# Reshaping a nanobody's loops against HPr

A glycine at the end of a helix leaves its backbone open to hydrogen bonding on HPr, the bacterial phosphocarrier protein that is the target here. Helical surfaces and loops bearing aspartates surround it.

Target sequence: MVETTVTVRHEVGLHARPAAIFVKTAQGFDSSITLTNLTRGSDPVDAKSIIAVFKIAIAKDHEVRIQADGPDEEAALQSLKGLIESNFGE

Starting nanobody: EVQLQASGGGFVQPGGSLRLSCAASGATVIVFTNGWFRQAPGKEREFVSAITPGSRPKHYYADSVKGRFTISRDNSKNTVYLQMNSLRAEDTATYYCAWGWAFLDEDDFQYWGQGTQVTVSS

Predicted starting complex, target first:
């Protein structure tokens, strides 16, 4: 199991297109992946579920924790962290 | 620093086949969306194919190449391939590999290789 903390800088946070891209990226990995909104103090949710990600209401400048556990956990973490840090390719 | 090296281009007769390779350094292919684009002289660059991150990738193809081209990835060699079969004169172009963090928009690709020339002519 690996984890990291990253800040979401996108104007809409993790909603709309950014959320769709994030969830689709997470679904490409075999590992279990969870996302926690540290700024709001949410429970961890399934990063592969768009509905679950919406429920933790990640807004601009919120700090989140990504956790990955599985055979491709390092690649999953690198890909999802890079996606957030690159502002979803924008 | 991510660097992409496209190779495998050449001269081929119509109906022939080529396999393009895109080798990467400074980054791991499975972490990115990997794509192929092409540009013929006097034309705009166009999307050819893409493969998404992860061990369960999705594969995408432009309509003009669907059924003839196959994108694949070999993670142990950190390389993306484009198998091009049943080549036609209109496939003549410089082919570029590109990588990006995001899903499937031409503007989402931040890293570009130099091109490799594919020429299909009788």
């Amino acid at each position: 199991m690996v984890e990291t903390t990253v800040t979401v800088r996108h104007e809409v946070g993790l909603h709309a297109r950014p959320a769709a891209i994030f969830v689709k990226t997470a679904q490409g990995f075999d590992s279990s992946i969870t996302l926690t909104n540290l700024t709001r103090g949410s429970d961890p949710v399934d990063a592969k579920s768009i509905i679950a990600v919406f429920k933790i209401a990640i807004a601009k400048d919120h700090e989140v924790r990504i956790q990955a556990d599985g055979p491709d956990e390092e690649a999953a973490l690198q890909s999802l962290k890079g996606l957030i840090e690159s502002n979803f390719g924008e | 620093e991510v660097q992409l090296q496209a190779s495998g281009g050449g001269f081929v007769q119509p109906g022939g086949s080529l396999r393009l390779s895109c080798a990467a350094s400074g980054a791991t292919v499975i972490v990115f969306t990997n794509g192929w684009f092409r540009q013929a002289p006097g034309k705009e660059r166009e999307f050819v194919s893409a493969i998404t991150p992860g061990s369960r990738p999705k594969h995408y193809y432009a309509d003009s190449v669907k059924g003839r081209f196959t994108i694949s990835r070999d993670n142990s060699k950190n390389t993306v391939y484009l198998q091009m079969n049943s080549l036609r004169a209109e496939d003549t172009a410089t082919y570029y590999c590109a990588w990006g963090w995001a899903f499937l928009d031409e503007d989402d690709f931040q890293y570009w290789g130099q091109g490799t020339q594919v020429t299909v002519s009788s």

Numbering runs sequentially along each chain, without an antibody scheme. All structures and outcomes come from computer models, not measurements. Each trial makes its edits in the current lead, the best binder so far, which at first is the starting nanobody.

## V31L/R56K

Problem: The binder's V31, in CDR1, rests against target A75, Q78 and S79. Its R56, in CDR2, pairs backbones with target G28 and forms a salt bridge with D30. Does V31L/R56K bind more tightly than the current lead?

Solution: No, less tightly, by prediction. Its position on HPr is uncertain. Leucine may crowd the helix, or lysine may replace arginine's broad charged group poorly.

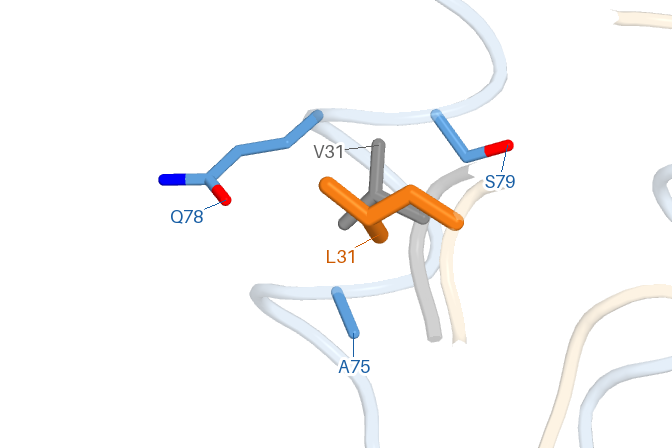
V31L beside target A75, Q78 and S79, with the old side chain gray, the new one orange and target residues blue. Each close-up shows one of several predicted models, with close polar atoms joined by dashes; the description keeps to bonds found in a majority of the models.

## V31T/G54D

Problem: Binder V31 also hydrogen-bonds to target S79 through its backbone, while G54 in CDR2 just grazes target G28 and F29. Does V31T/G54D do anything to binding?

Solution: Yes, it greatly weakens predicted binding, and no reliable pose emerges. Threonine makes a nonpolar contact polar, and aspartate brings charge near target D30. Either could be costly.

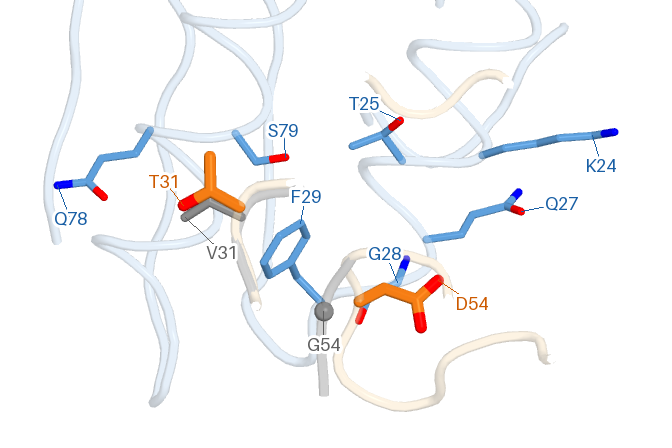
V31T/G54D laid onto the earlier pose, with target G28, F29, Q78 and S79.

## G54P/W101Q

Problem: Binder G54 skims the target, whereas W101 in CDR3 lies across target S79, G82, L83 and S86. Does G54P/W101Q make the binder less effective?

Solution: Yes, far less effective in the model, with no dependable placement. Proline restricts the backbone, and glutamine gives up a broad ring that probably suits the open surface over target G82.

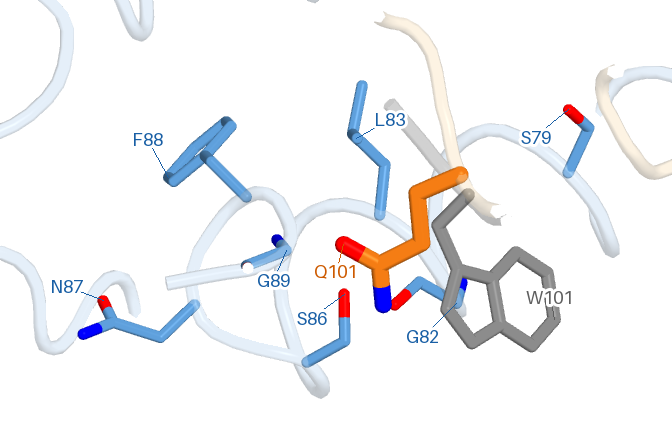
W101Q laid onto the earlier pose, near target S79, G82, L83 and S86.

## G54L/S55H

Problem: Next to G54, binder S55 pairs backbones with target G28 and hydrogen-bonds to D30 and D72. Does G54L/S55H bind more tightly?

Solution: No, it is predicted to bind much less tightly, and its pose is unresolved. Two bulky side chains may not fit where the backbones approach so closely.

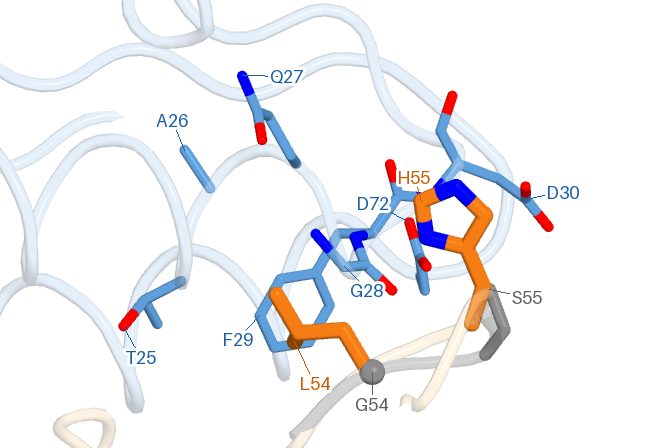
G54L/S55H laid onto the earlier pose, with target G28, F29, D30 and D72.

## S55R/W101L

Problem: Binder S55 reaches two target aspartates, and W101 covers the helix around target G82. Does S55R/W101L affect binding?

Solution: Yes, it weakens computed binding and leaves the docking uncertain. Arginine complements the aspartates' charge but may be too long, while leucine lacks tryptophan's flat face.

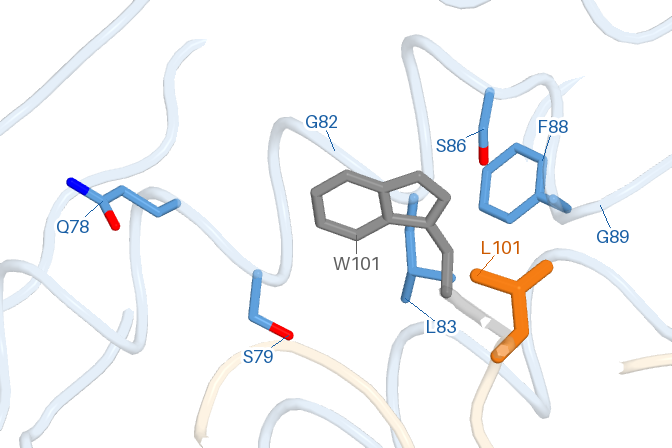
W101L beside target S79, G82, L83 and S86.

## G54I/R56H

Problem: Binder G54 lightly meets target G28 and F29, and R56 pairs with target D30, though close to the like-charged K48. Does G54I/R56H make the binder less effective?

Solution: Yes, predicted binding falls steeply, without a trustworthy pose. Mostly uncharged histidine probably cannot keep the salt bridge, and isoleucine may strain the loop.

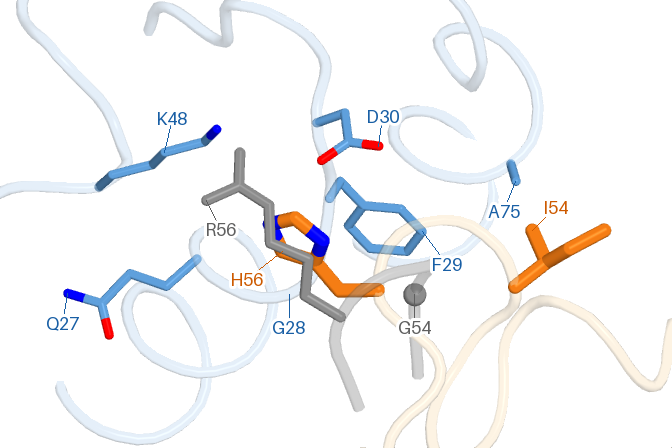
G54I/R56H near target G28, F29, D30 and K48.

## K58S

Problem: Binder K58, in CDR2, makes no lasting contact with HPr. Does K58S bind more tightly than the current lead?

Solution: Yes, more tightly in the prediction, and it becomes the current lead. S58 hydrogen-bonds to target K24, and binder I30 now meets target A75. The gain may come less from the new bond than from removing a long, positive side chain near another lysine.

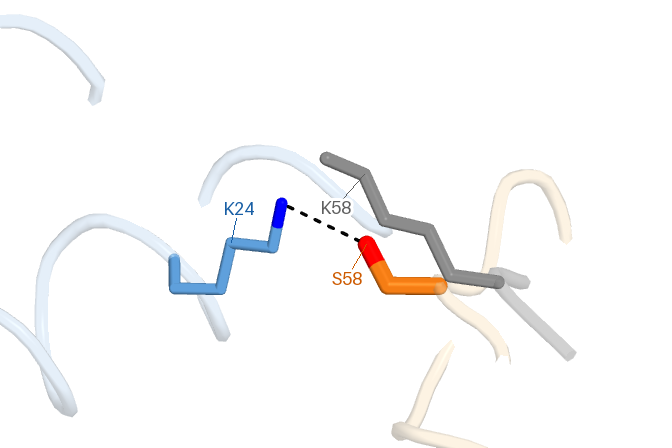
K58S beside target K24.

## W101E/F103L

Problem: Binder W101 spans target S79, G82, L83 and S86, while F103 only brushes target R17. Does W101E/F103L do anything to binding?

Solution: Yes, it sharply weakens modelled binding, and no clear pose is found. Putting a charge against target L83 seems the likelier problem, although two rings are lost at once.

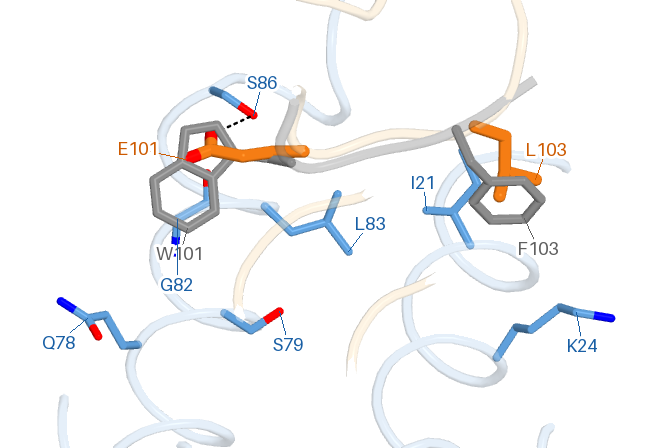
W101E/F103L with target I21, K24, G82 and L83.

## S55G

Problem: In the current lead, binder S55 hydrogen-bonds to target D30 and the G28 backbone. Does S55G make the binder less effective?

Solution: Yes, far less effective by prediction, with an uncertain pose. Glycine removes the hydroxyl and probably loosens the loop that pairs with target G28.

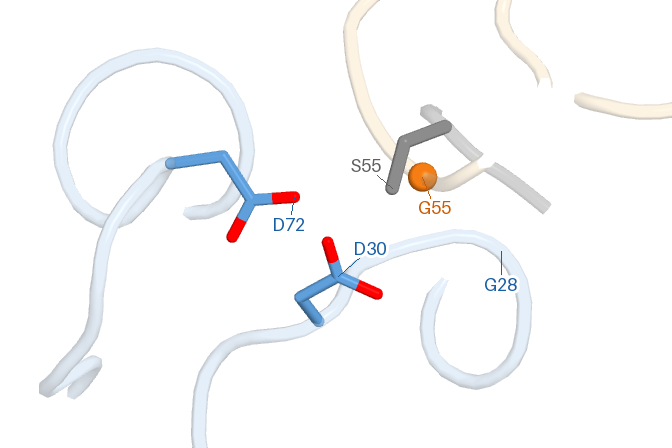
S55G near target G28, D30 and D72.

## S58G/D105E

Problem: Binder S58 hydrogen-bonds to target K24, and D105 in CDR3 grazes target R17. Does S58G/D105E bind more tightly?

Solution: No, about as tightly in the model, so the current lead stays. Neither new residue holds a target contact. The bond to K24 appears dispensable, which supports lysine removal as the benefit of K58S.

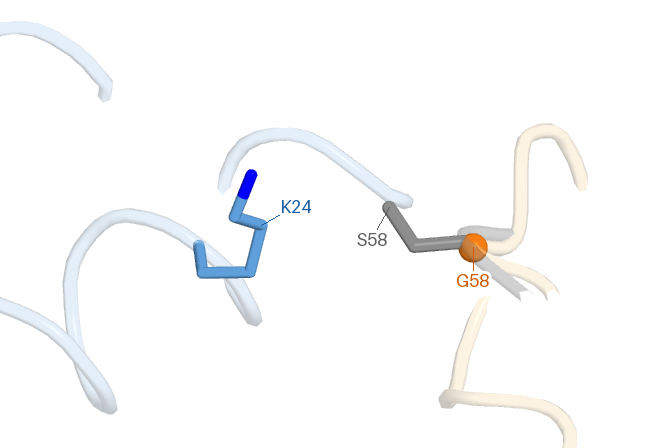
S58G beside target K24.

## D107E

Problem: Binder D107, in CDR3, makes glancing contact with target G89. Does D107E change binding at all?

Solution: Not really, it is predicted to be neutral and is not kept. Glutamate meets G89 just as faintly, so extra length with the same charge seems to matter little at this edge.

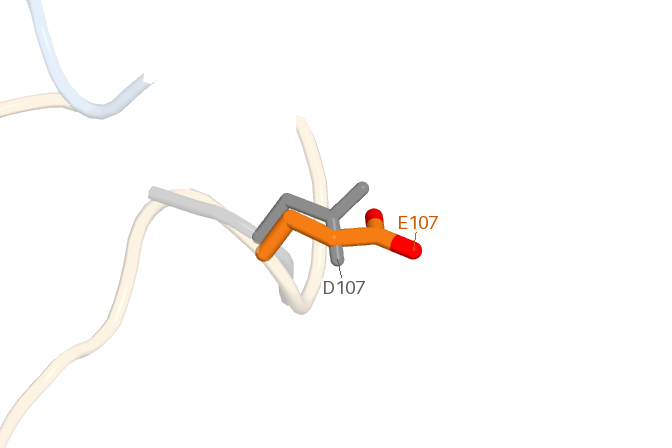
D107E, with no target residue close enough to be drawn.

## S58T/F103L

Problem: Binder S58 bonds to target K24, and F103 skims target R17. Does S58T/F103L make the binder less effective?

Solution: No, the model finds it about equally effective, and the current lead stands. Threonine's hydroxyl keeps the bond, while L103 makes no persistent contact. This tolerance points to W101E as the harmful half of W101E/F103L.

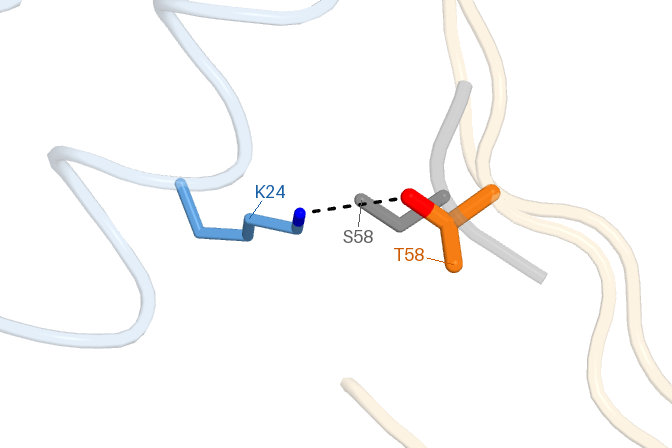
S58T beside target K24.

## W101Y/F103W

Problem: Binder W101 sits on target S79, G82, L83 and S86, while F103 hardly reaches R17. Does W101Y/F103W bind more tightly?

Solution: Yes, predicted binding is tighter, and this becomes the current lead. Y101 keeps all those contacts except S86, and W103 settles against target I21 and K24. Tyrosine plausibly preserves the flat cover while tryptophan adds buried surface, but neither edit is tested alone.

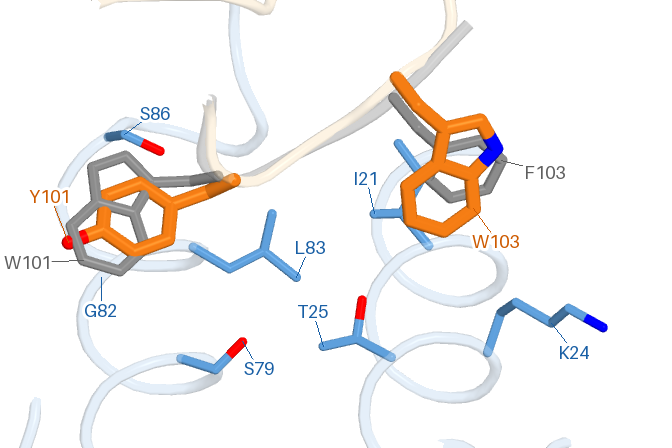
W101Y/F103W with target I21, K24, S79, G82 and L83.

## S55A

Problem: Binder S55 still hydrogen-bonds to target G28 and D30. Does S55A do anything to binding?

Solution: Yes, it weakens computed binding. Alanine retains the backbone bond to G28 but loses the bond to D30, suggesting that a polar side chain matters here. Unlike glycine, it may still hold the loop's shape.

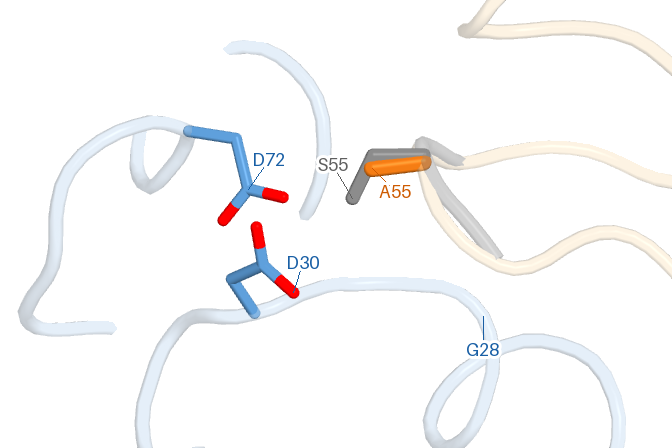
S55A near target G28, D30 and D72.

## P53K

Problem: Binder P53, in CDR2, nestles against target T25 and F29. Does P53K make the binder less effective?

Solution: Yes, far less effective by prediction. Lysine touches and hydrogen-bonds to target T25, but leaves F29. Binder S55 switches from target D30 to D72, R56 stops leaning on G28, and S58 loses K24. Proline's rigidity probably positions the whole loop.

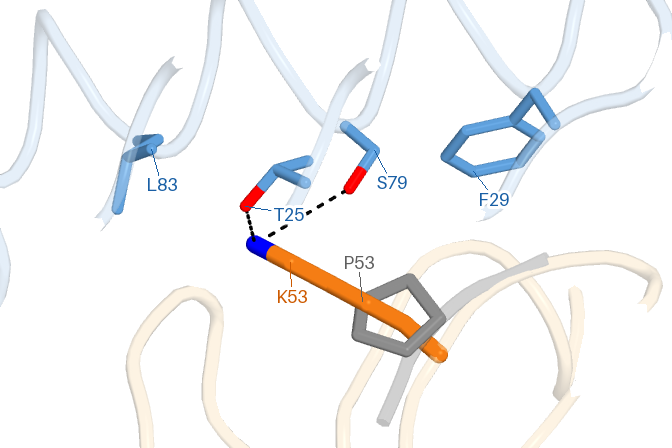
P53K with target T25, F29, S79 and L83.

## T33A/S55N

Problem: Binder T33, in CDR1, has no regular target contact, while S55 bonds to target G28 and D30. Does T33A/S55N bind more tightly?

Solution: Yes, much more tightly in the model, making it the current lead. N55 keeps the backbone bond to target G28 and hydrogen-bonds to D72 instead of D30. Its compact amide may suit this acidic spot. A33 makes no steady contact but could act indirectly, so the credit stays with the pair.

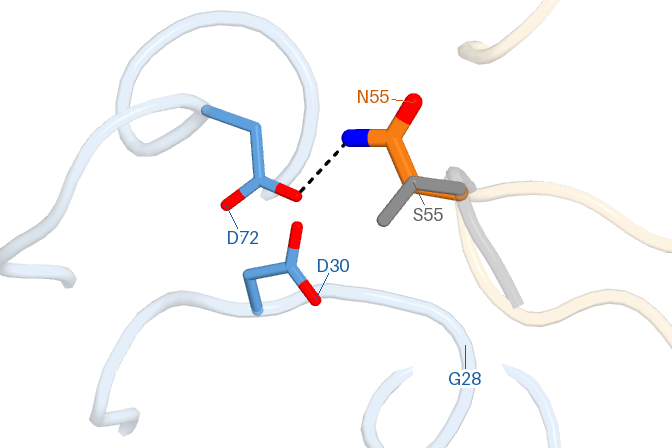
S55N near target G28, D30 and D72.

## V31Q/D108H

Problem: Binder V31 fits against target A75, Q78 and S79, and D108 in CDR3 forms a salt bridge with target R17. Does V31Q/D108H affect binding?

Solution: Yes, it weakens predicted binding. Q31 keeps target A75 and the backbone bond to S79, but loses the packing on Q78 and S79. H108 trades the salt bridge for contact with target G89 and a hydrogen bond to the F88 backbone. These gains apparently do not repay the losses.

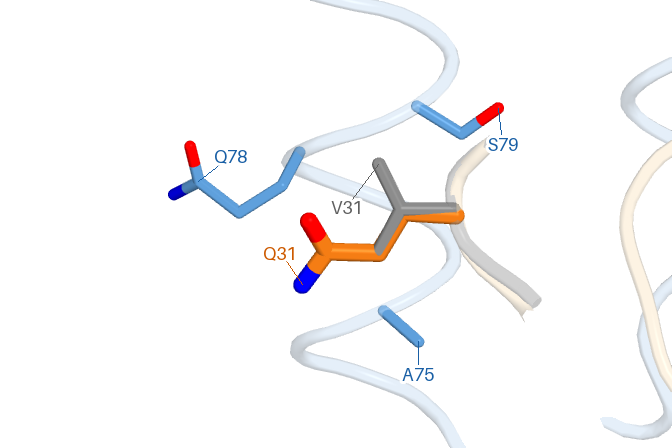
V31Q beside target A75, Q78 and S79.

## N55D/Y101K

Problem: Binder N55 bonds to target G28 and D72, and Y101 covers target S79, G82 and L83. Does N55D/Y101K make the binder less effective?

Solution: Yes, far less effective in the prediction, with no settled pose. D55 would face the target's own aspartates, and K101 would replace a ring with a flexible, charged chain. Either might explain the drop.

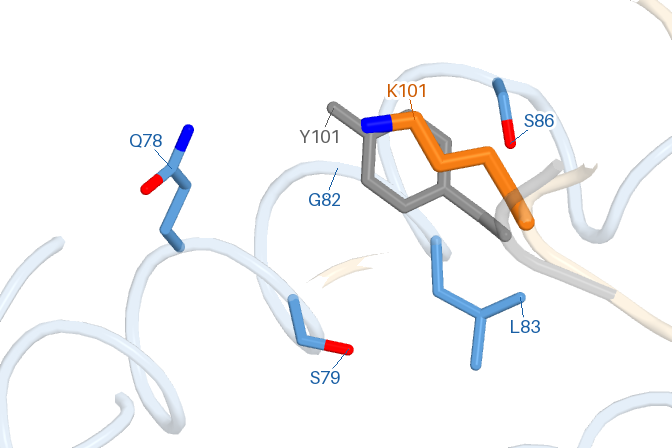
Y101K beside target S79, G82 and L83.

## P53L

Problem: Binder P53 rests on target T25 and F29. Does P53L bind more tightly than the current lead?

Solution: No, it is predicted to bind much less tightly. Leucine keeps both contacts, and binder W103 gains a hydrogen bond to target T25. However, binder R56 loses its backbone bond and packing with target G28, and S58 loses K24. As with lysine, the cost seems to lie in disturbing the loop.

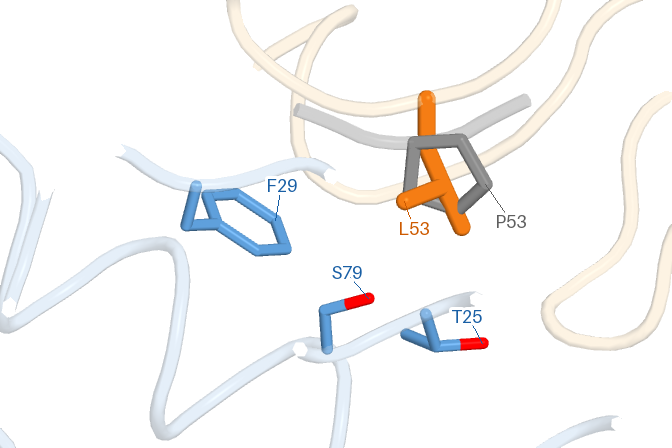
P53L with target T25, F29 and S79.

## What HPr wants from a binder

The best design carries T33A/S55N/K58S/W101Y/F103W. It is predicted to bind far better than the starting nanobody, and its interface is modelled with confidence.

Final sequence: EVQLQASGGGFVQPGGSLRLSCAASGATVIVFANGWFRQAPGKEREFVSAITPGNRPSHYYADSVKGRFTISRDNSKNTVYLQMNSLRAEDTATYYCAWGYAWLDEDDFQYWGQGTQVTVSS

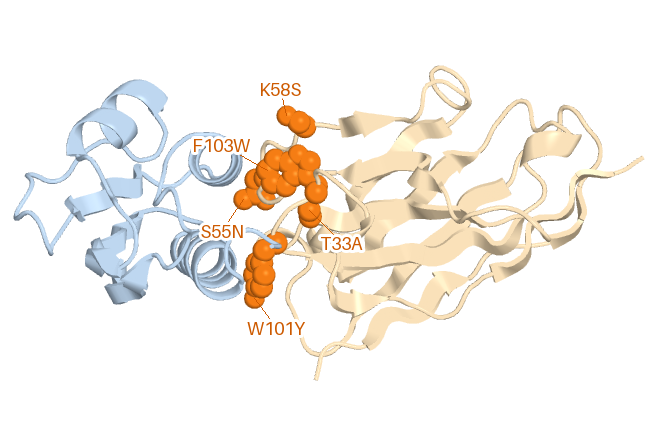
The final complex, with the target pale blue, the binder pale orange and side chains that differ from the start as orange spheres.

The predictions favor a CDR2 shaped to pair backbones with target G28. That means proline at binder 53 against target T25 and F29, a small, neutral hydrogen-bond donor at 55 facing the aspartates, and arginine at 56 for target D30. The best option at 55 is asparagine, tested together with A33. Position 58, near target K24, prefers a small, uncharged residue to lysine.

On the helices, the models favor aromatic rings in CDR3: Y101 over target G82 and L83, and W103 against I21 and K24. Binder A102 and L104 add contact with target I21, and D108 pairs with R17. In CDR1, nonpolar I30 and V31 cover target A75, with V31 also reaching Q78 and S79.

The predictions argue against replacing binder P53 or stripping the polar group from 55. Every variant that changes V31, G54 or R56, or puts a nonaromatic residue at 101, also fares worse, though each carries a second edit, so those warnings are less certain.